# Nanobody variants against a superinfection exclusion protein

A tryptophan sits on a strand of the target, a superinfection exclusion protein, offering its broad ring to a binder. The site around it includes small nonpolar side chains and a run of acidic ones. The binder here is a nanobody, a single antibody domain whose framework carries the loops CDR1, CDR2 and CDR3.

Target sequence: MKLRVWHIPQVPMKPFIVEVGSVEEGVRMMDALADYDAFQYDNNIKPDYCNANGLQMFDESLTDQDLEDMELDDRWIDWYSECQCYDDPREYLESLKEETTAA

Starting nanobody: QVQLQESGGGLVQAGGSLRLSCTTSGFTFRLRTMSWFRQAPGEEREFVGAINLGNGNTYYADSVKGRFTISRDNAKNTFYLQMNSLKTEDTAVYYCAASYRSIPTYGSNSNWGQGTQVTVSS

Computed backbone of the complex, before any changes:
């Protein structure tokens, strides 16, 4: 499953896109990009910021009809876990820690 | 397909306030973002603001920050644009838009309402 991060330093500009190899890498990347916005602001490199980011996955199973029905221009959709129980990557990663601890 | 209906537009004097509504129906589950755009005659469509339906985060264009507020009423499948301290530059047709992605729209939403006219007179 292909994964990528989108990051917008100042909504509503074009997103900066970074492909990642795992959910953990994605969260780390999203946090680093957001922290860098804060660093730039705190050091007077930019006057403010209004950032947003998220994790996407490439869903090859979506048909052209699915894209039309959902009004999507490509097959990159918001990430969700395999069980579809989680749509927040951070909550998902935290659940893996709890599972390991409980075992 | 989600269906979108804007309402609440009208004529208002500069410095005044107006609240726009957008009612959603149809395929509303899995909607991730609701947005407002506006278009003045002869201009390109301009992003106004958006709300992430998952976490409630809101985003605004610089030209409206501090003056406009997006909110929602989940029970009525309605979201709002409260416009305060209106300026003549705010005169436009306002469109609501919906997206199945959480990324705030950057000028390319394909699911639009019909629009509602806002005219701000001096």
């Amino acid at each position: 499953m292909k994964l990528r991060v989108w990051h917008i330093p100042q909504v509503p500009m074009k997103p900066f896109i970074v492909e990642v190899g795992s959910v953990e890498e994605g969260v780390r990347m999203m946090d680093a990009l957001a922290d860098y916005d804060a660093f730039q602001y705190d050091n007077n490199i930019k006057p403010d910021y209004c950032n947003a980011n998220g994790l996407q996955m490439f869903d090859e199973s979506l048909t052209d009809q699915d894209l039309e029905d959902m009004e999507l221009d490509d097959r990159w959709i918001d990430w969700y876990s395999e069980c579809q129980c989680y749509d927040d990557p951070r909550e998902y990663l935290e659940s893996l820690k709890e599972e390991t601890t409980a075992a | 397909q989600v269906q979108l209906q804007e309402s609440g537009g009208g004529l208002v004097q500069a410095g005044g306030s107006l609240r726009l509504s957008c009612t959603t129906s149809g395929f509303t589950f899995r909607l991730r973002t609701m947005s407002w755009f506006r278009q003045a005659p002869g201009e390109e469509r301009e992003f106004v603001g958006a709300i992430n339906l998952g976490n409630g985060n809101t985003y605004y264009a610089d030209s409206v920050k501090g003056r406009f507020t997006i909110s929602r009423d989940n029970a009525k499948n309605t979201f709002y644009l409260q416009m305060n301290s209106l300026k003549t530059e705010d005169t436009a047709v306002y469109y609501c838009a919906a997206s199945y992605r959480s990324i705030p729209t950057y000028g390319s939403n394909s699911n639009w309402g019909q629009g509602t006219q806002v005219t701000v007179s001096s």

All structures and binding outcomes here are computed predictions, not laboratory measurements. Numbering runs sequentially along each chain and follows no antibody scheme. Each trial makes replacements in the template, meaning the best nanobody so far, and is compared with it. Only replacements in an improved variant are carried forward.

## Tyr59 to Gln

Which better describes the Tyr59 to Gln variant: a stronger predicted binder than the template, or a weaker one? A weaker one.

In CDR2, Tyr59 rests against target Val11 and Ala52. Glutamine keeps only the valine, and binder Phe47 and Pro104 also lose contacts in this patch. The aromatic ring probably suits this nonpolar surface better than a flexible amide does.

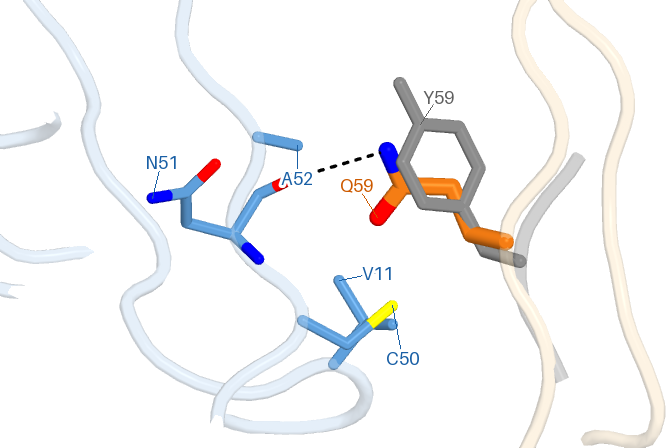
Tyr59 to Gln beside target Val11, Cys50, Asn51 and Ala52, with the old side chain gray, the new one orange and target residues blue. Here and below, any dashes link polar atoms that lie close in one sampled model; only those that persist from model to model count as bonds in the text.

## Arg101 to His and Ile103 to Phe

Is complex formation predicted to be favoured or disfavoured by Arg101 to His with Ile103 to Phe? Strongly disfavoured.

In the template's CDR3, Arg101 forms salt bridges with target Asp73 and Asp74, while Ile103 nestles against target Trp6, Ile8 and Pro15. The variant cannot be placed reliably. Lost charge or added bulk could be responsible, but the paired replacements cannot be judged separately.

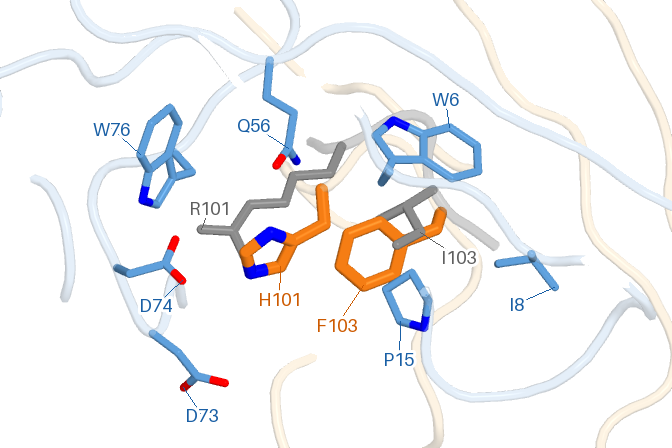
Arg101 to His and Ile103 to Phe, with target Trp6, Ile8, Pro15, Asp73 and Asp74.

## Ile103 to Leu

Does Ile103 to Leu impair predicted binding? Yes, binding is impaired.

Leucine matches isoleucine in size and nonpolar character but branches farther from the backbone. No dependable bound arrangement emerges for it, which suggests that the target's Trp6, Ile8 and Pro15 surface is sensitive to shape.

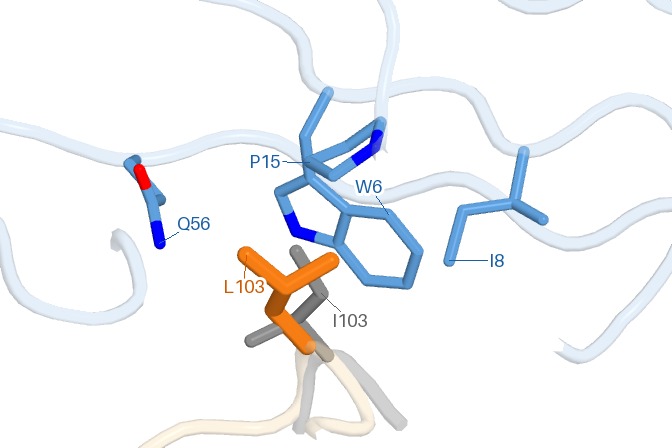
Ile103 to Leu beside target Trp6, Ile8, Pro15 and Gln56.

## Arg32 to Phe

Might the Arg32 to Phe variant be expected to bind more poorly? Yes, far poorer binding is expected.

Arg32 reaches from CDR1 to form salt bridges with target Asp78 and Asp87. Phenylalanine offers these carboxylates neither charge nor hydrogen bonds, and the variant's position on the target becomes uncertain. The arginine appears to be an anchor.

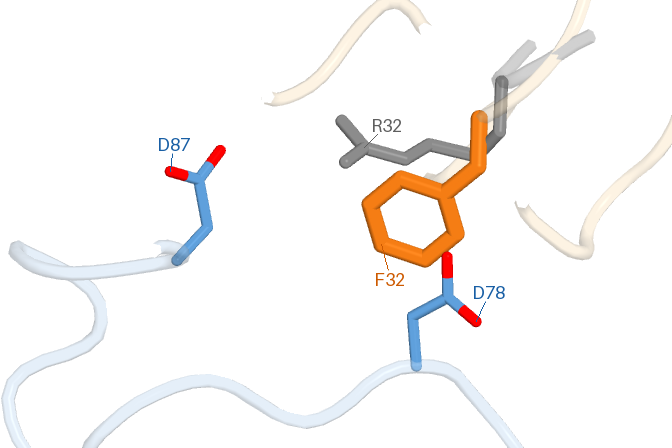
Arg32 to Phe beside target Asp78 and Asp87.

## Arg101 to Tyr and Tyr106 to Gln

If the template acquires Arg101 to Tyr and Tyr106 to Gln, which way does modelled binding move? Downward, most likely.

Tyr101 retains contact with target Leu72 and hydrogen-bonds to the backbone of target Asp73, but the arginine's salt bridges disappear. Farther along CDR3, Gln106 trades the old ring's contact with target Lys14 for a hydrogen bond to that same aspartate. The new bonds apparently do not compensate, though neither replacement can be blamed alone.

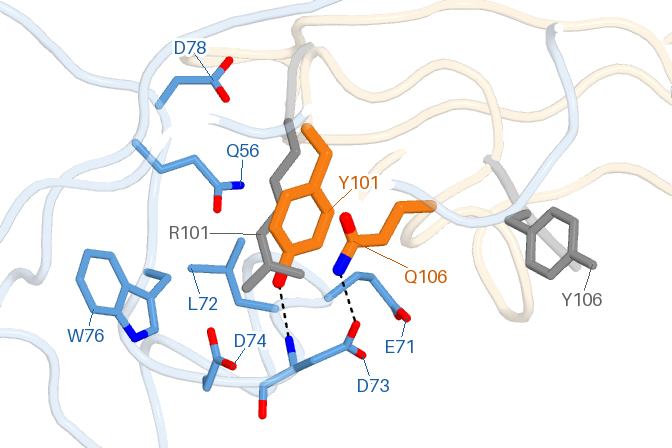
Arg101 to Tyr and Tyr106 to Gln, with target Leu72, Asp73 and Asp74.

## Asn111 to Asp

Is the Asn111 to Asp variant a stronger or a weaker binder than the template? Neither; it is predicted to bind about equally.

Asn111, at the end of CDR3, lies against target Glu71 and hydrogen-bonds to it through its backbone. Aspartate puts a negative charge near that glutamate, and binder Ser110 loses a hydrogen bond to it. These changes look unfavourable, so the contacts do not explain the tolerance.

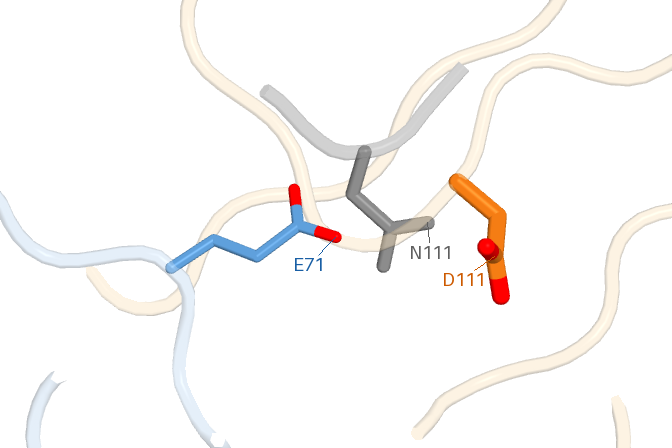
Asn111 to Asp beside target Glu71.

## Ile103 to Tyr and Tyr106 to Asp

Do Ile103 to Tyr and Tyr106 to Asp together favour or disfavour the modelled complex? They disfavour it.

A larger, polar-tipped ring replaces the isoleucine beside target Trp6, and a short acid replaces the ring against target Lys14. Crowding at position 103 is plausible, but with paired replacements and no trustworthy bound structure, the cause remains open.

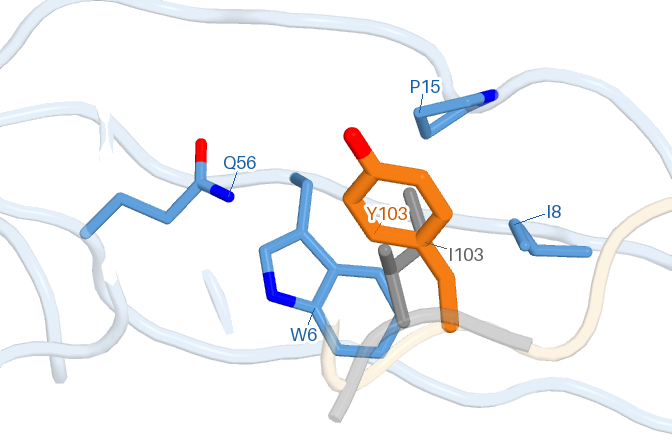
Ile103 to Tyr beside target Trp6, Ile8, Pro15 and Gln56.

## Ser102 to Val and Pro104 to Met

Does Ser102 to Val with Pro104 to Met impair predicted binding? Yes, severely.

In CDR3, Ser102 hydrogen-bonds to target Asp78 through both backbone and side chain, while Pro104 fits against target Trp6, Ile8, Val11 and Ala52. Valine lacks the hydroxyl, and methionine exchanges a rigid ring for a long, flexible chain. Either could explain why the variant has no convincing placement.

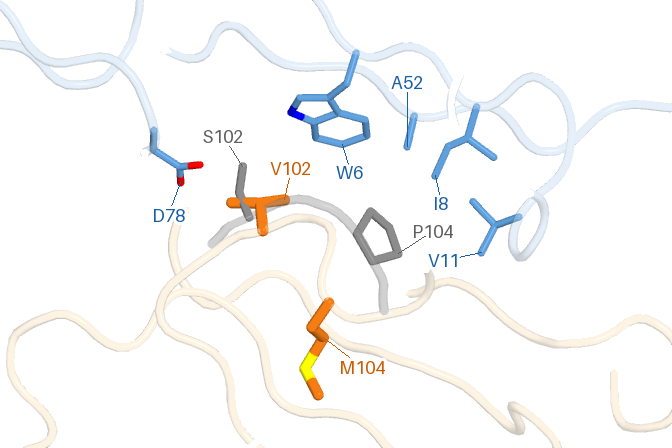
Ser102 to Val and Pro104 to Met, with the variant laid onto the earlier design's pose beside target Trp6, Ile8, Val11, Ala52 and Asp78.

## Ile103 to Pro

Might Ile103 to Pro be expected to weaken binding? Yes, poorer binding is expected.

Proline still meets target Trp6, Ile8 and Pro15, but its neighbours' contacts shift. Binder Pro104 loses target Trp6 and Val11, and binder Arg101 gives up a hydrogen bond to the backbone of target Asp74 while approaching the like-charged target Arg4. Proline's restricted backbone may distort the loop.

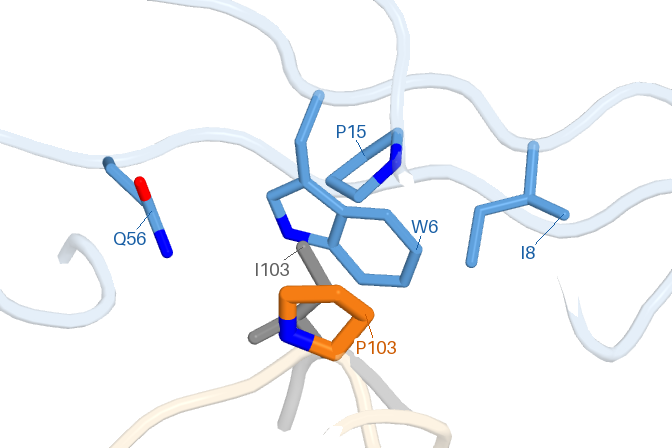
Ile103 to Pro beside target Trp6, Ile8, Pro15 and Gln56.

## Arg101 to Ile and Tyr106 to Met

If the template acquires Arg101 to Ile and Tyr106 to Met, which way does modelled binding move? Upward, most likely, and this variant becomes the template.

Ile101 gives up the salt bridges and only grazes target Gln56, Leu72, Trp76, Ile77 and Asp78, while Met106 finds no steady partner. The contacts do not explain the gain, and neither replacement can take sole credit. The salt bridges at position 101 are evidently dispensable in this pairing.

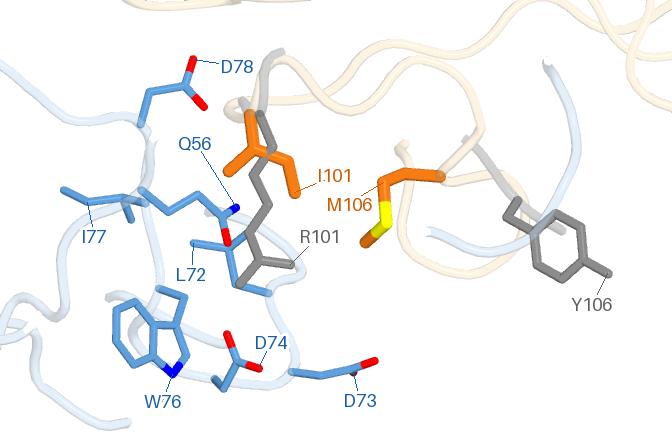
Arg101 to Ile and Tyr106 to Met, with target Leu72, Asp73, Asp74, Trp76 and Ile77.

## Asn55 to Asp

Which better describes the Asn55 to Asp variant: stronger than the template, or weaker? Neither; its predicted binding is about the same.

Neither residue at this CDR2 position makes lasting contact with the target, which probably explains why the added charge matters little. The template keeps Asn55.

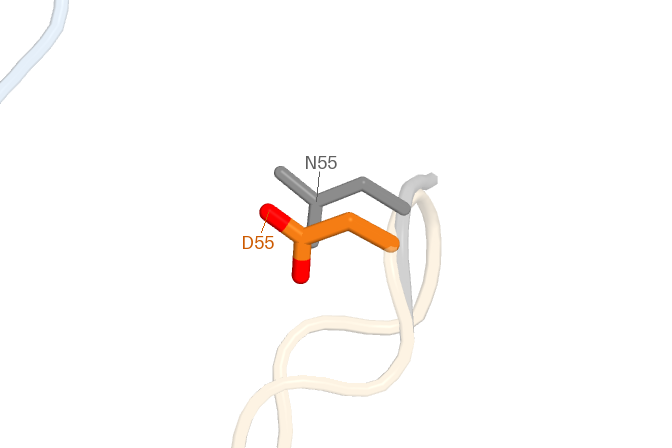
Asn55 to Asp, with no target residue close enough to be drawn.

## Ile103 to Ser

Is complex formation predicted to be favoured or disfavoured by Ile103 to Ser? Disfavoured.

Both side chains touch target Trp6, but small, polar serine offers the ring less nonpolar surface. Binder Thr105 gains a hydrogen bond to the backbone of target Met13, and binder Met106 reaches target Trp6 and Pro15, apparently without making up for isoleucine's fit.

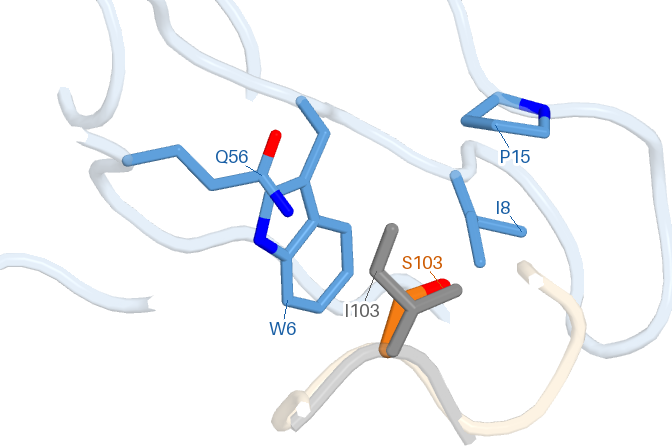
Ile103 to Ser beside target Trp6, Ile8, Pro15 and Gln56.

## Tyr59 to Leu

Does Tyr59 to Leu impair computed binding? Yes, greatly.

Without the ring against target Val11 and Ala52, the nanobody has no reliable bound position. Since both glutamine and leucine fall short, tyrosine's flat shape and reach probably matter more than nonpolar character alone.

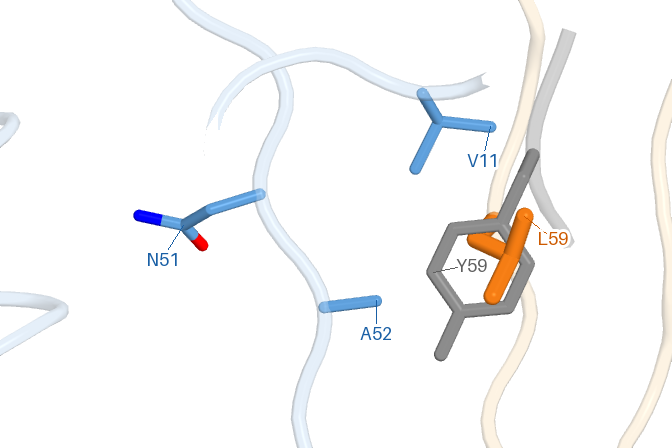
Tyr59 to Leu beside target Val11, Asn51 and Ala52.

## Leu53 to Ala

Might the Leu53 to Ala variant be expected to bind more poorly? No; it is predicted to bind better, and it becomes the template.

Neither side chain at this CDR2 position steadily touches the target. Elsewhere, binder Arg30 now meets target Tyr80, binder Met106 meets target Met13, and binder Asn109 hydrogen-bonds to the backbone of target Asp73, although binder Asp62 loses its bond to target Gln10. The smaller residue may help indirectly by letting the loops settle differently.

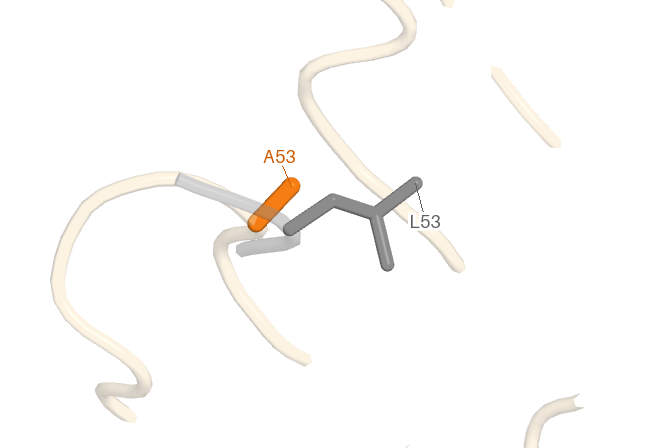
Leu53 to Ala, with no target residue near enough to be drawn.

## Tyr100 to His

If the template acquires Tyr100 to His, which way does predicted binding move? Downward, most likely.

Tyr100 in CDR3 leans on Met70 in a target helix. The smaller, more polar histidine loses that contact, and binder Met106 and Asn109 also lose packing, although binder Thr105 gains some. The larger ring probably makes a better partner for the methionine.

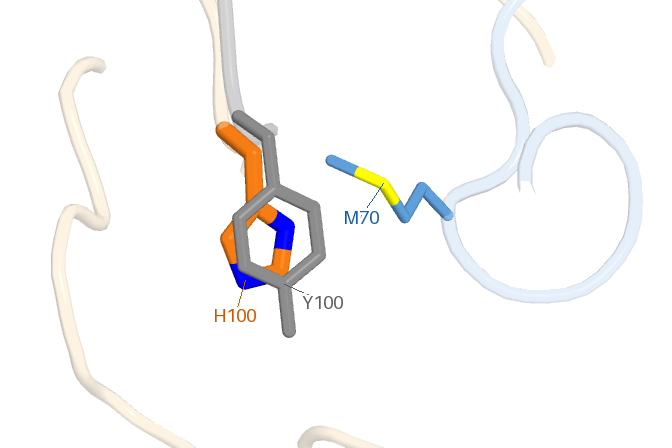
Tyr100 to His beside target Met70.

## Asn109 to Lys

Is the Asn109 to Lys variant predicted to be a stronger or a weaker binder than the template? A weaker one.

Asn109 in CDR3 sits against target Leu72 and Asp73, hydrogen-bonding to the aspartate's backbone and side chain. Lysine merely brushes target Glu71, and binder Met106 loses target Pro12 and Met13. Even on this acidic loop, a short, well-placed amide seems worth more than a positive charge.

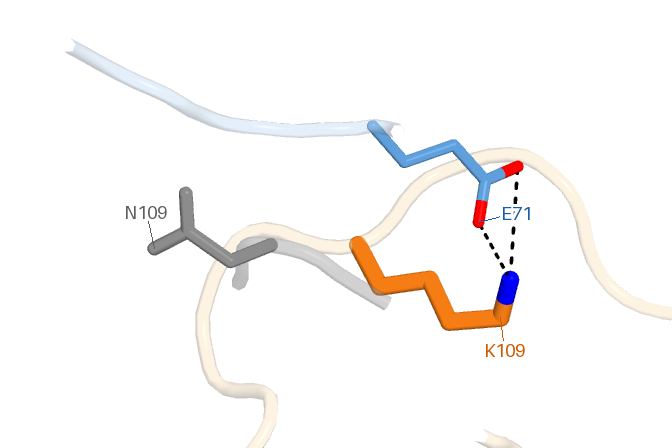
Asn109 to Lys near target Glu71, with the old binder laid onto the new pose.

## What this target wants from a binder

The best design of the series carries Leu53 to Ala, Arg101 to Ile and Tyr106 to Met. Its predicted binding is far better than that of the starting nanobody, and its interface is modelled with moderate confidence.

Final nanobody: QVQLQESGGGLVQAGGSLRLSCTTSGFTFRLRTMSWFRQAPGEEREFVGAINAGNGNTYYADSVKGRFTISRDNAKNTFYLQMNSLKTEDTAVYYCAASYISIPTMGSNSNWGQGTQVTVSS

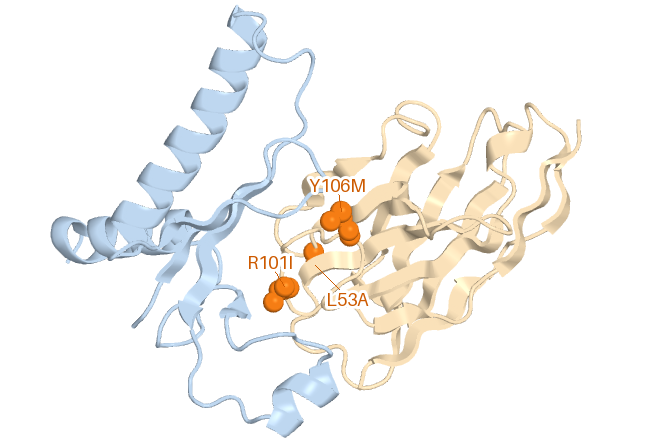
The whole final complex, with the target pale blue, the binder pale orange and side chains that differ from the start as orange spheres.

The predictions favour closely fitted nonpolar side chains around target Trp6, supplied by binder Ile103 and Pro104. They favour tyrosine rings at binder position 59, against target Val11 and Ala52, and at position 100, against target Met70. On the acidic side, they favour binder Arg32 for salt bridges to target Asp78 and Asp87, with binder Ser102 and Asn109 as short hydrogen-bonding partners for target Asp78 and Asp73, respectively. Ser102 and Pro104 are tested only together, as are the favoured nonpolar Ile101 and Met106. A small residue at binder position 53 appears to help indirectly.

The predictions argue against reshaping binder Ile103, shrinking those tyrosine rings or removing Arg32. They also caution against assuming that a positive charge helps wherever the target is acidic.